Engineer: The target is a TOBE domain-containing protein from a Candidatus Competibacteraceae bacterium: MKISARNQFKGRATVLHIGKINADVSVDIGGGDRITASITSKSLEYLGIRDGVDVYALVKASSVMVMAAGTPLRLSARNQLRGIVVKCQKGTVNSEVAIQLAGGETMTAIITNESMDALELSEGTEAIAVFKSTGVILGVTL

The starting design is a 74-residue minibinder: SEERKELIFILSILYFNFEANAGESPRMDKALPRLEKILKNPEGSTEQEMIDLIMESMDAYDEFMEELEKEEAQ

How does it sit?

Analyst: All structures and binding effects here are computed, with no experimental measurements behind them. The binder uses its first and third helices. Its Phe9, Ile10, Ile13, Met58 and Tyr61 cover target strands around Tyr56, Leu58 and Ile137. Its Asn17 and Asn21 hydrogen-bond to target Ser43, and its acidic residues pair with target Lys42, Lys60 and Lys132.

Engineer: Binder Glu6 grazes target Gln8, and Asn21 hydrogen-bonds to target Thr40 and Ser43. After E6V+N21I, how well does it bind?

Analyst: Less well, by prediction. Val6 brushes target Arg6 and Gln8, while Ile21 rests on target Thr40 and Lys42. Isoleucine cannot replace the amide's hydrogen bonds, a likely cost.

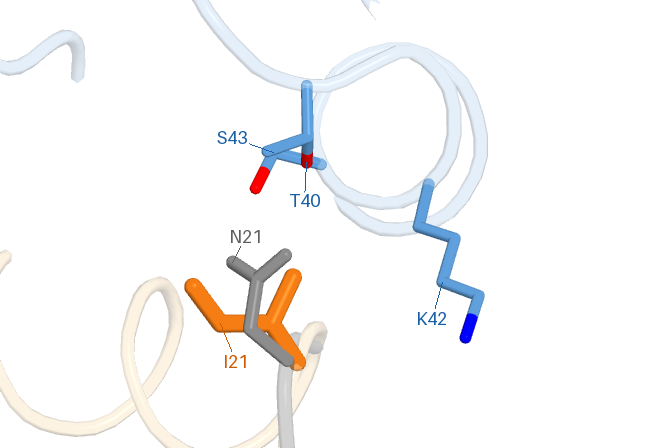
N21I beside target Thr40, Lys42 and Ser43, with the old side chain gray, the new one orange and target residues blue. The close-ups each come from a single predicted structure, whose polar contacts are dashed; the description keeps to bonds found in a majority of the models.

Engineer: Binder Phe9 lies against target Gln8, Tyr56 and Thr141, and Glu72 against target Ile21 and Asn22. Is F9I+E72A worth it?

Analyst: Not for binding; no change is expected. Ile9 keeps target Tyr56 and Ala72 loses contact, suggesting the lost contacts are dispensable.

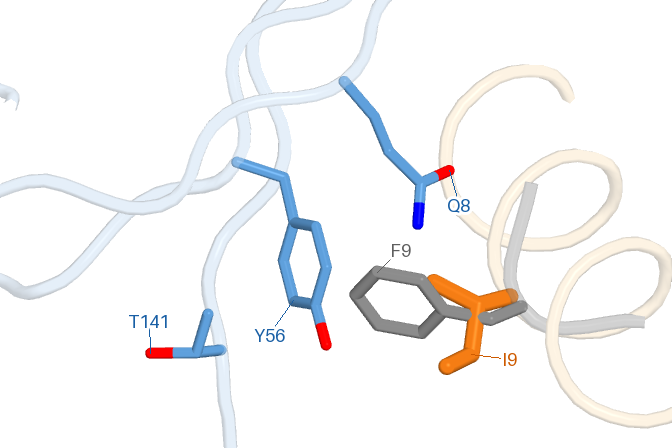
F9I with target Gln8, Tyr56 and Thr141.

Engineer: At the same positions, would I regret ordering F9Y+E72M?

Analyst: Not really; predicted binding is unchanged. Tyr9 keeps target Tyr56 and hydrogen-bonds to the target's Val140 backbone, while Met72 covers target Ile21 and Asn22. Both positions seem tolerant.

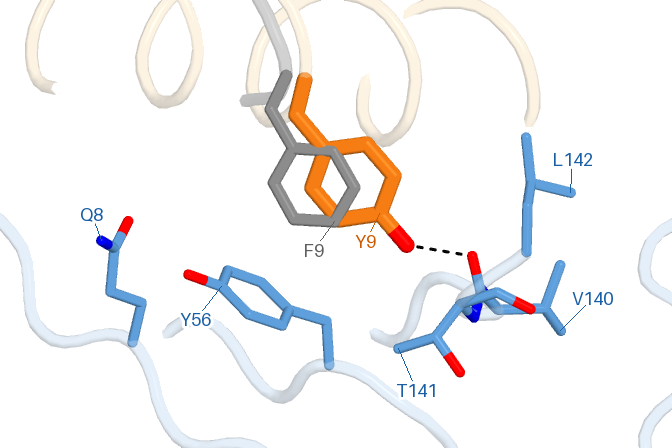
F9Y with target Gln8, Tyr56, Val140, Thr141 and Leu142.

Engineer: Binder Glu19 touches target Tyr46, and Met65 touches target Ile39 and Thr134. Better or worse after E19G+M65I?

Analyst: Much worse, the predictions say. Gly19 loses contact, Ile65 reaches only target Thr134, and binder Glu69's salt bridge disappears. Glycine may loosen the helix, and branched isoleucine lacks methionine's reach.

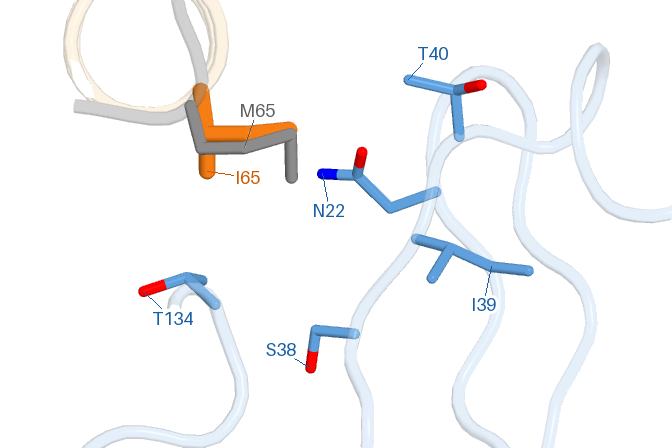
M65I with target Asn22, Ser38, Ile39, Thr40 and Thr134.

Engineer: Binder Leu7 touches target Ile3, and Asp59 pairs with target Lys60. Does changing both, along with Glu6 and Asn21, in E6L+L7V+N21Q+D59P improve or spoil binding?

Analyst: It is predicted to spoil it badly, and no reliable pose emerges. Proline removes a charge and could distort the helix, but any of these mutations may contribute.

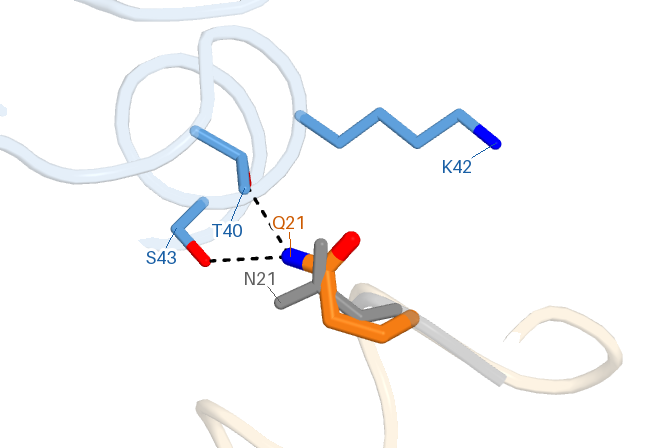
N21Q with target Thr40, Lys42 and Ser43.

Engineer: Binder Glu3 has no stable contact, and Ile54 only skims target Arg6. How does E3D+I54P bind?

Analyst: Probably about as well as the baseline, by prediction. Neither new residue holds the target, so little is lost. The contacts don't explain why the helix tolerates this proline.

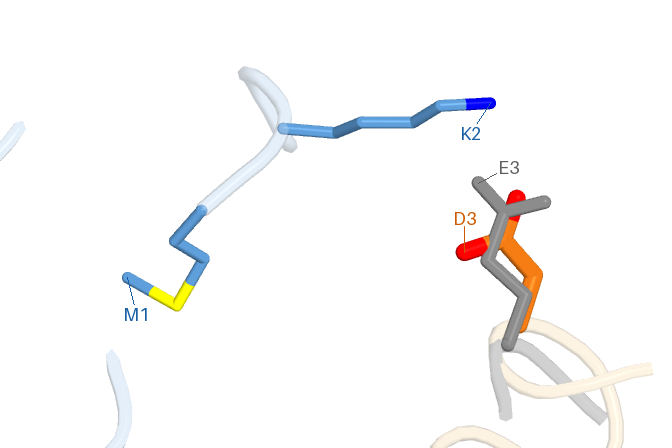
E3D with target Met1 and Lys2.

Engineer: Binder Tyr61 rests on target Ile137, and Glu6 is still grazing target Gln8. Is E6Y+Y61W worthwhile?

Analyst: Probably not; binding is predicted to fall. Tyr6 meets target Arg6 and Gln8, and Trp61 adds target Ile39, but binder Met55 leaves target Lys60. The added bulk may shift the fit.

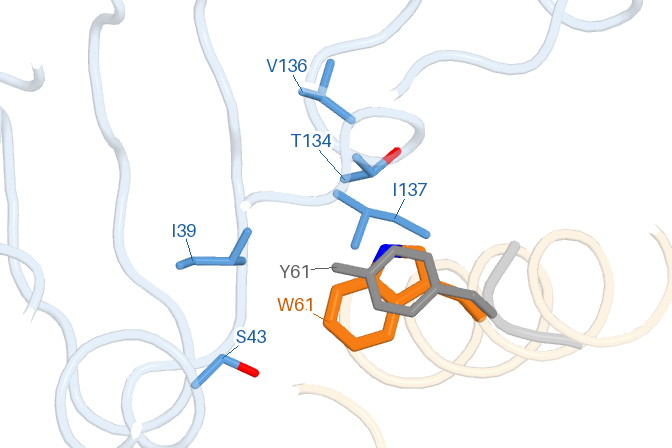
Y61W with target Ile39, Ser43, Thr134, Val136 and Ile137.

Engineer: Binder Ala20 faces target Tyr46, and Met58 spans target Leu58, Lys60 and Ile137. Would I regret A20E+M58I?

Analyst: Probably; predicted binding drops sharply, leaving no trustworthy pose. Glutamate may crowd a space suited to alanine, or isoleucine may fit poorly where flexible methionine lay.

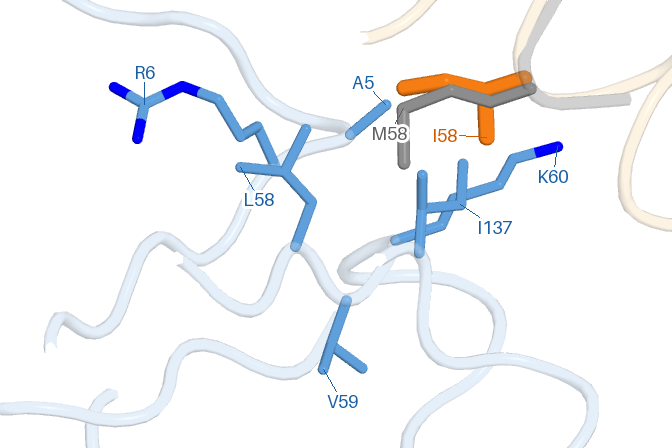
M58I with target Ala5, Arg6, Leu58, Val59, Lys60 and Ile137.

Engineer: Binder Phe16 contacts target Tyr46, and Met55 contacts target Ala5 and Lys60. Better or worse with F16Q+M55E?

Analyst: Better, by prediction, so this becomes the baseline. Gln16 lies against target Leu47 and Leu142 and hydrogen-bonds to the target's Val140 backbone, which phenylalanine's ring cannot do. Glu55 has no stable contact, while binder Glu3 and Ile51 pick up target Met1. The new bond plausibly helps, though neither mutation is isolated.

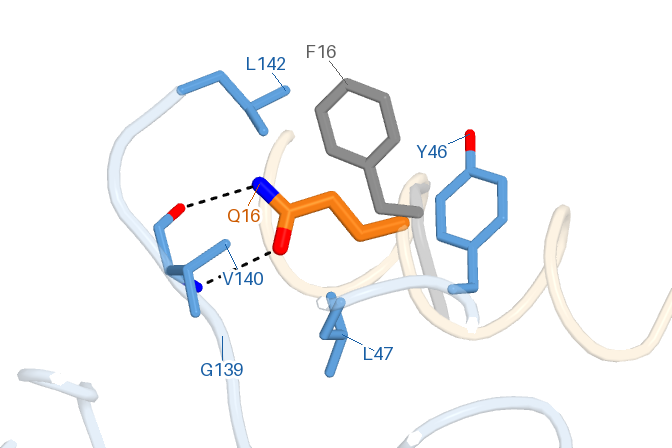
F16Q with target Tyr46, Leu47, Gly139, Val140 and Leu142.

Engineer: Binder Glu3 now touches target Met1 and Ile3, while Ile54 still skims target Arg6. Does E3Y+I54W help or hurt?

Analyst: It hurts computed binding. Tyr3 moves to target Lys2 and Trp54 reaches target Leu58, but binder Asp62 loses its salt bridge to target Lys60. The large rings may displace the third helix.

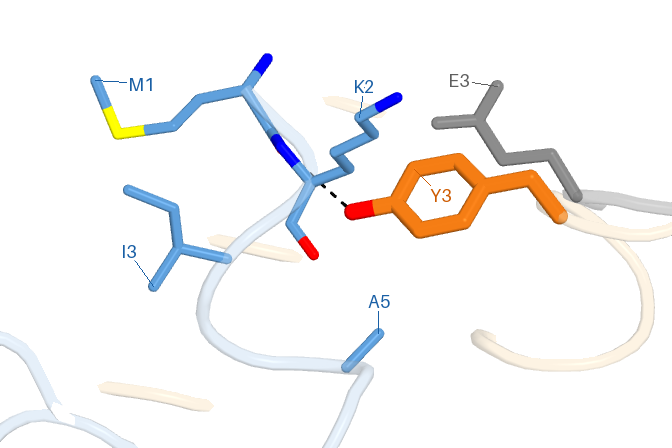
E3Y with target Met1, Lys2, Ile3 and Ala5.

Engineer: Binder Ile51 touches target Met1, while Glu69 pairs with target Lys132 and hydrogen-bonds to target Thr134. How does I51V+E69L fare?

Analyst: Predicted binding stays similar. Val51 meets target Ile3, and Leu69 keeps only its packing on target Thr134. A new salt bridge from binder Glu3 to target Arg6 may compensate.

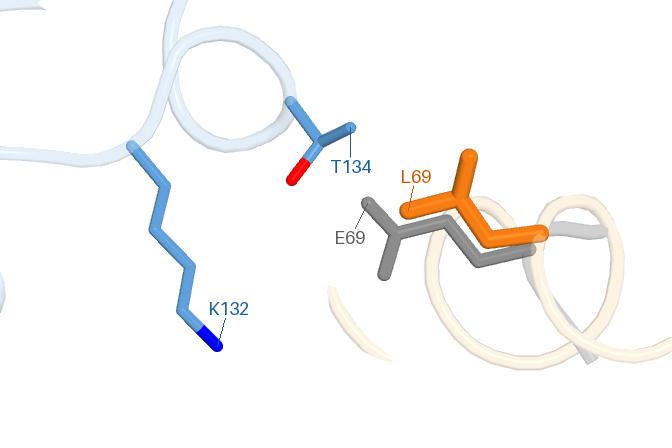
E69L with target Lys132 and Thr134.

Engineer: In the baseline, binder Glu6 rests on target Ile3, and Ile51 on target Met1. Is E6Y+I51K worth making?

Analyst: No gain in binding is expected. Tyr6 and Lys51 hydrogen-bond to the backbones of target Ala5 and Met1, respectively. Bonds near a possibly mobile chain end may be worth little.

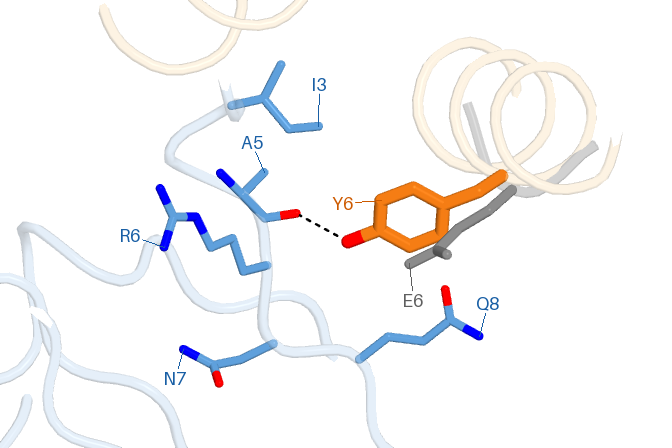
E6Y with target Ile3, Ala5, Arg6, Asn7 and Gln8.

Engineer: Binder Phe9 covers target Gln8 and Tyr56, Ile10 and Ile13 share target Leu58, and Asp62 pairs with target Lys60. Would I regret F9Y+I10F+I13T+D62E?

Analyst: Probably; the predicted loss is large. Phe10 and Thr13 still reach target Leu58, but Glu62 turns to target Ser63, and binder Gln16 loses its backbone bond. Tyr9 was tolerated earlier, so I suspect the altered hydrophobic packing or the missing salt bridge.

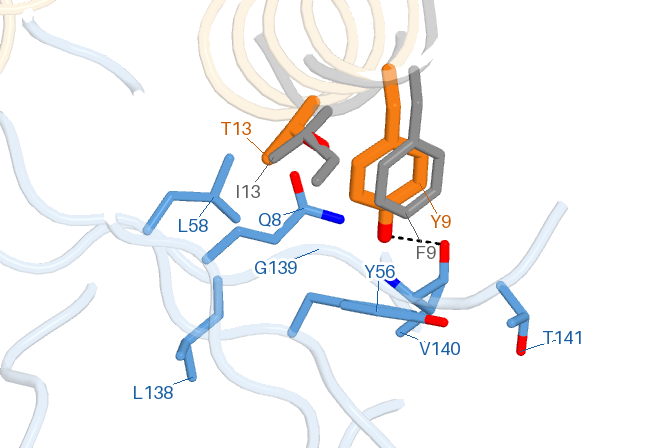
I13T and F9Y with target Gln8, Tyr56, Leu58 and Leu138 through Thr141.

Engineer: Binder Leu7 now barely reaches target Ile3, and Ile10 sits on target Leu58. Better or worse after L7V+I10F?

Analyst: Worse, as modelled. Val7 brushes target Arg6, and Phe10 lies on target Arg6 and Leu58. Both variants containing Phe10 fall behind, hinting that a ring is too bulky here.

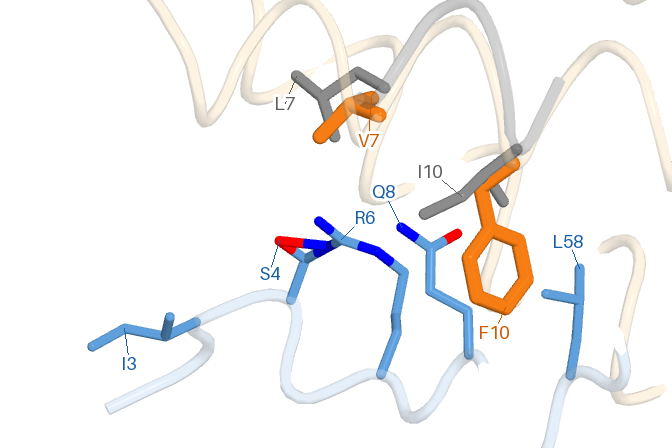
I10F and L7V with target Ile3, Ser4, Arg6, Gln8 and Leu58.

Engineer: Binder Ala20 faces target Tyr46, and Glu55 has no stable partner. Does A20T+E55Y improve or spoil things?

Analyst: It spoils predicted binding considerably. Tyr55 finds target Ala5, and Thr20 presses on target Lys42, Ser43 and Tyr46, while binder Asn17 loses its bond to that serine. Threonine may wedge the surfaces apart.

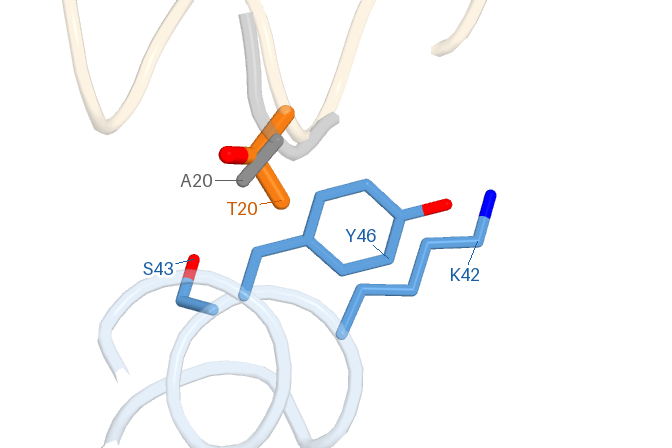
A20T with target Lys42, Ser43 and Tyr46.

Engineer: Binder Glu6 touches target Ile3, and Tyr15 makes no lasting contact. How well does E6N+Y15W bind?

Analyst: Better, according to the predictions, making it the baseline. Asn6 hydrogen-bonds to target Gln8, and Trp15 brushes target Tyr46 and Leu142. The short amide may suit its polar neighbour, though tryptophan could share the credit.

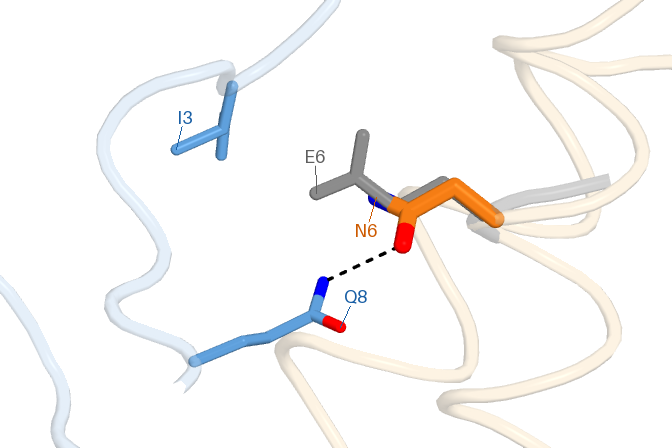
E6N with target Ile3 and Gln8.

Engineer: Binder Asn6 now bonds to target Gln8. Ile10 grazes target Arg6, Gln8 and Leu58, Ala20 faces target Tyr46, and Glu55 touches target Ile3. Is N6Q+I10S+A20K+E55R worth it?

Analyst: Probably not; predicted binding falls steeply, with no dependable pose. Enlarging Ala20 again accompanies a large loss, but serine also removes hydrophobic surface, and added positive charge may repel the target's lysines.

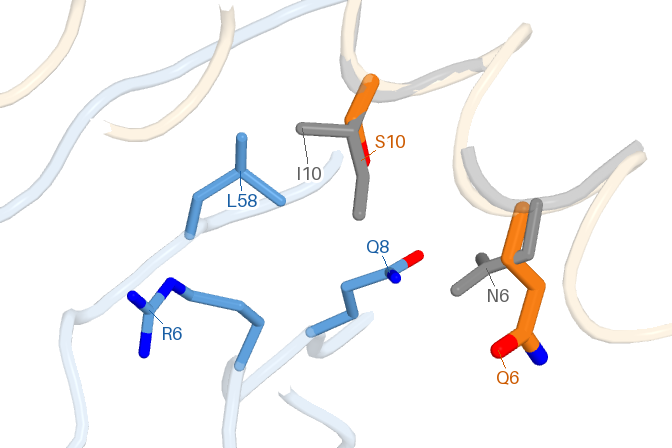
N6Q and I10S, with the variant laid onto the earlier design's pose, beside target Arg6, Gln8 and Leu58.

Engineer: Binder Gln16 bonds to the target's Val140 backbone, and Asn17 to its Ser43 and Leu138 backbone. Trp15 and Glu55 sit as just described. Would I regret W15Y+Q16M+N17D+E55M?

Analyst: Probably; computed binding worsens. Tyr15 loses contact and Met55 returns to target Lys60. Met16 keeps target Leu142 and Asp17 keeps target Ser43, but both backbone bonds vanish. Neither side chain can donate a hydrogen bond as an amide does, which likely matters.

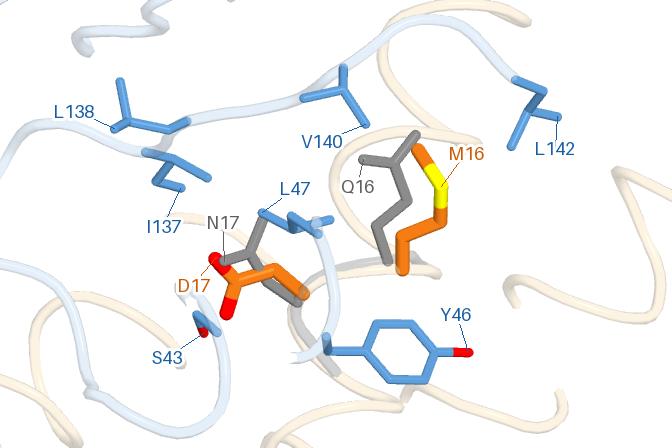
Q16M and N17D with target Ser43, Tyr46, Leu47, Ile137, Leu138, Val140 and Leu142.

Engineer: Binder Glu19 lies on target Tyr46, while Leu7, Ser45 and Lys70 have no stable contacts. Better or worse after L7D+E19K+S45A+K70R?

Analyst: Better, by prediction, so it is carried forward. Asp7 forms a salt bridge with target Arg6, Lys19 keeps target Tyr46, and binder Trp15 settles onto target Leu142. Ala45 and Arg70 stay clear of the target. The new charge pair is a plausible cause, though untested alone.

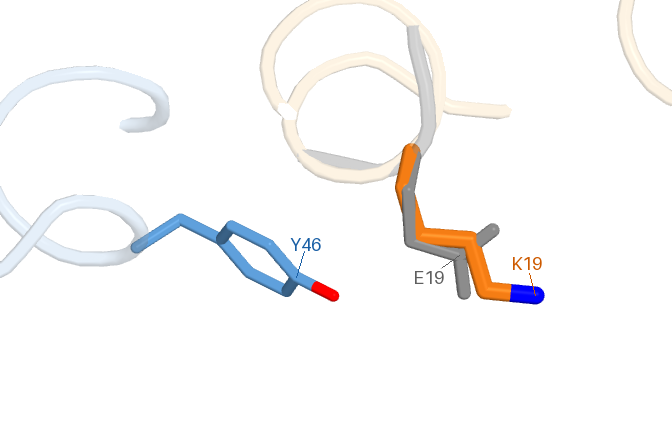
E19K with target Tyr46.

Engineer: Which design is best overall?

Analyst: That last variant, which is predicted to bind far better than the start and has a confidently modelled interface. It carries E6N+L7D+Y15W+F16Q+E19K+S45A+M55E+K70R: SEERKNDIFILSILWQNFKANAGESPRMDKALPRLEKILKNPEGATEQEMIDLIEESMDAYDEFMEELEREEAQ

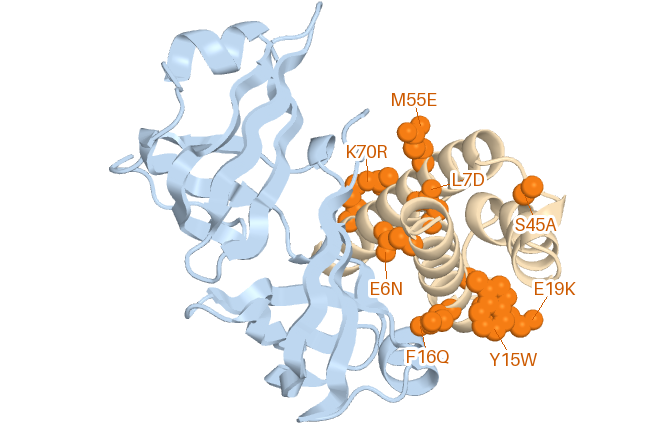
The final complex, with the target pale blue, the binder pale orange and side chains that differ from the start as orange spheres.

Engineer: What does this target want from a binder?

Analyst: The predictions favor a hydrophobic centre with well-placed polar groups around it. On the binder, that means isoleucines at 10 and 13 over target Leu58, Met58 and Tyr61 on target Ile137, and Met65 reaching target Ile39. They favor amides at binder positions 6, 16, 17 and 21, bonding to target Gln8, Thr40, Ser43 and the Leu138 and Val140 backbones. Binder aspartates suit 7, opposite target Arg6, and 59 and 62, opposite target Lys60. Binder positions 9, 51, 69 and 72 look more forgiving.

Since the mutations come in groups, individual assignments remain inferences. Still, the predictions disfavor enlarging binder Ala20, placing a ring at 10 or glycine at 19, swapping the interface methionines for isoleucine, and trading hydrogen bonds or the target Lys60 salt bridges for extra bulk.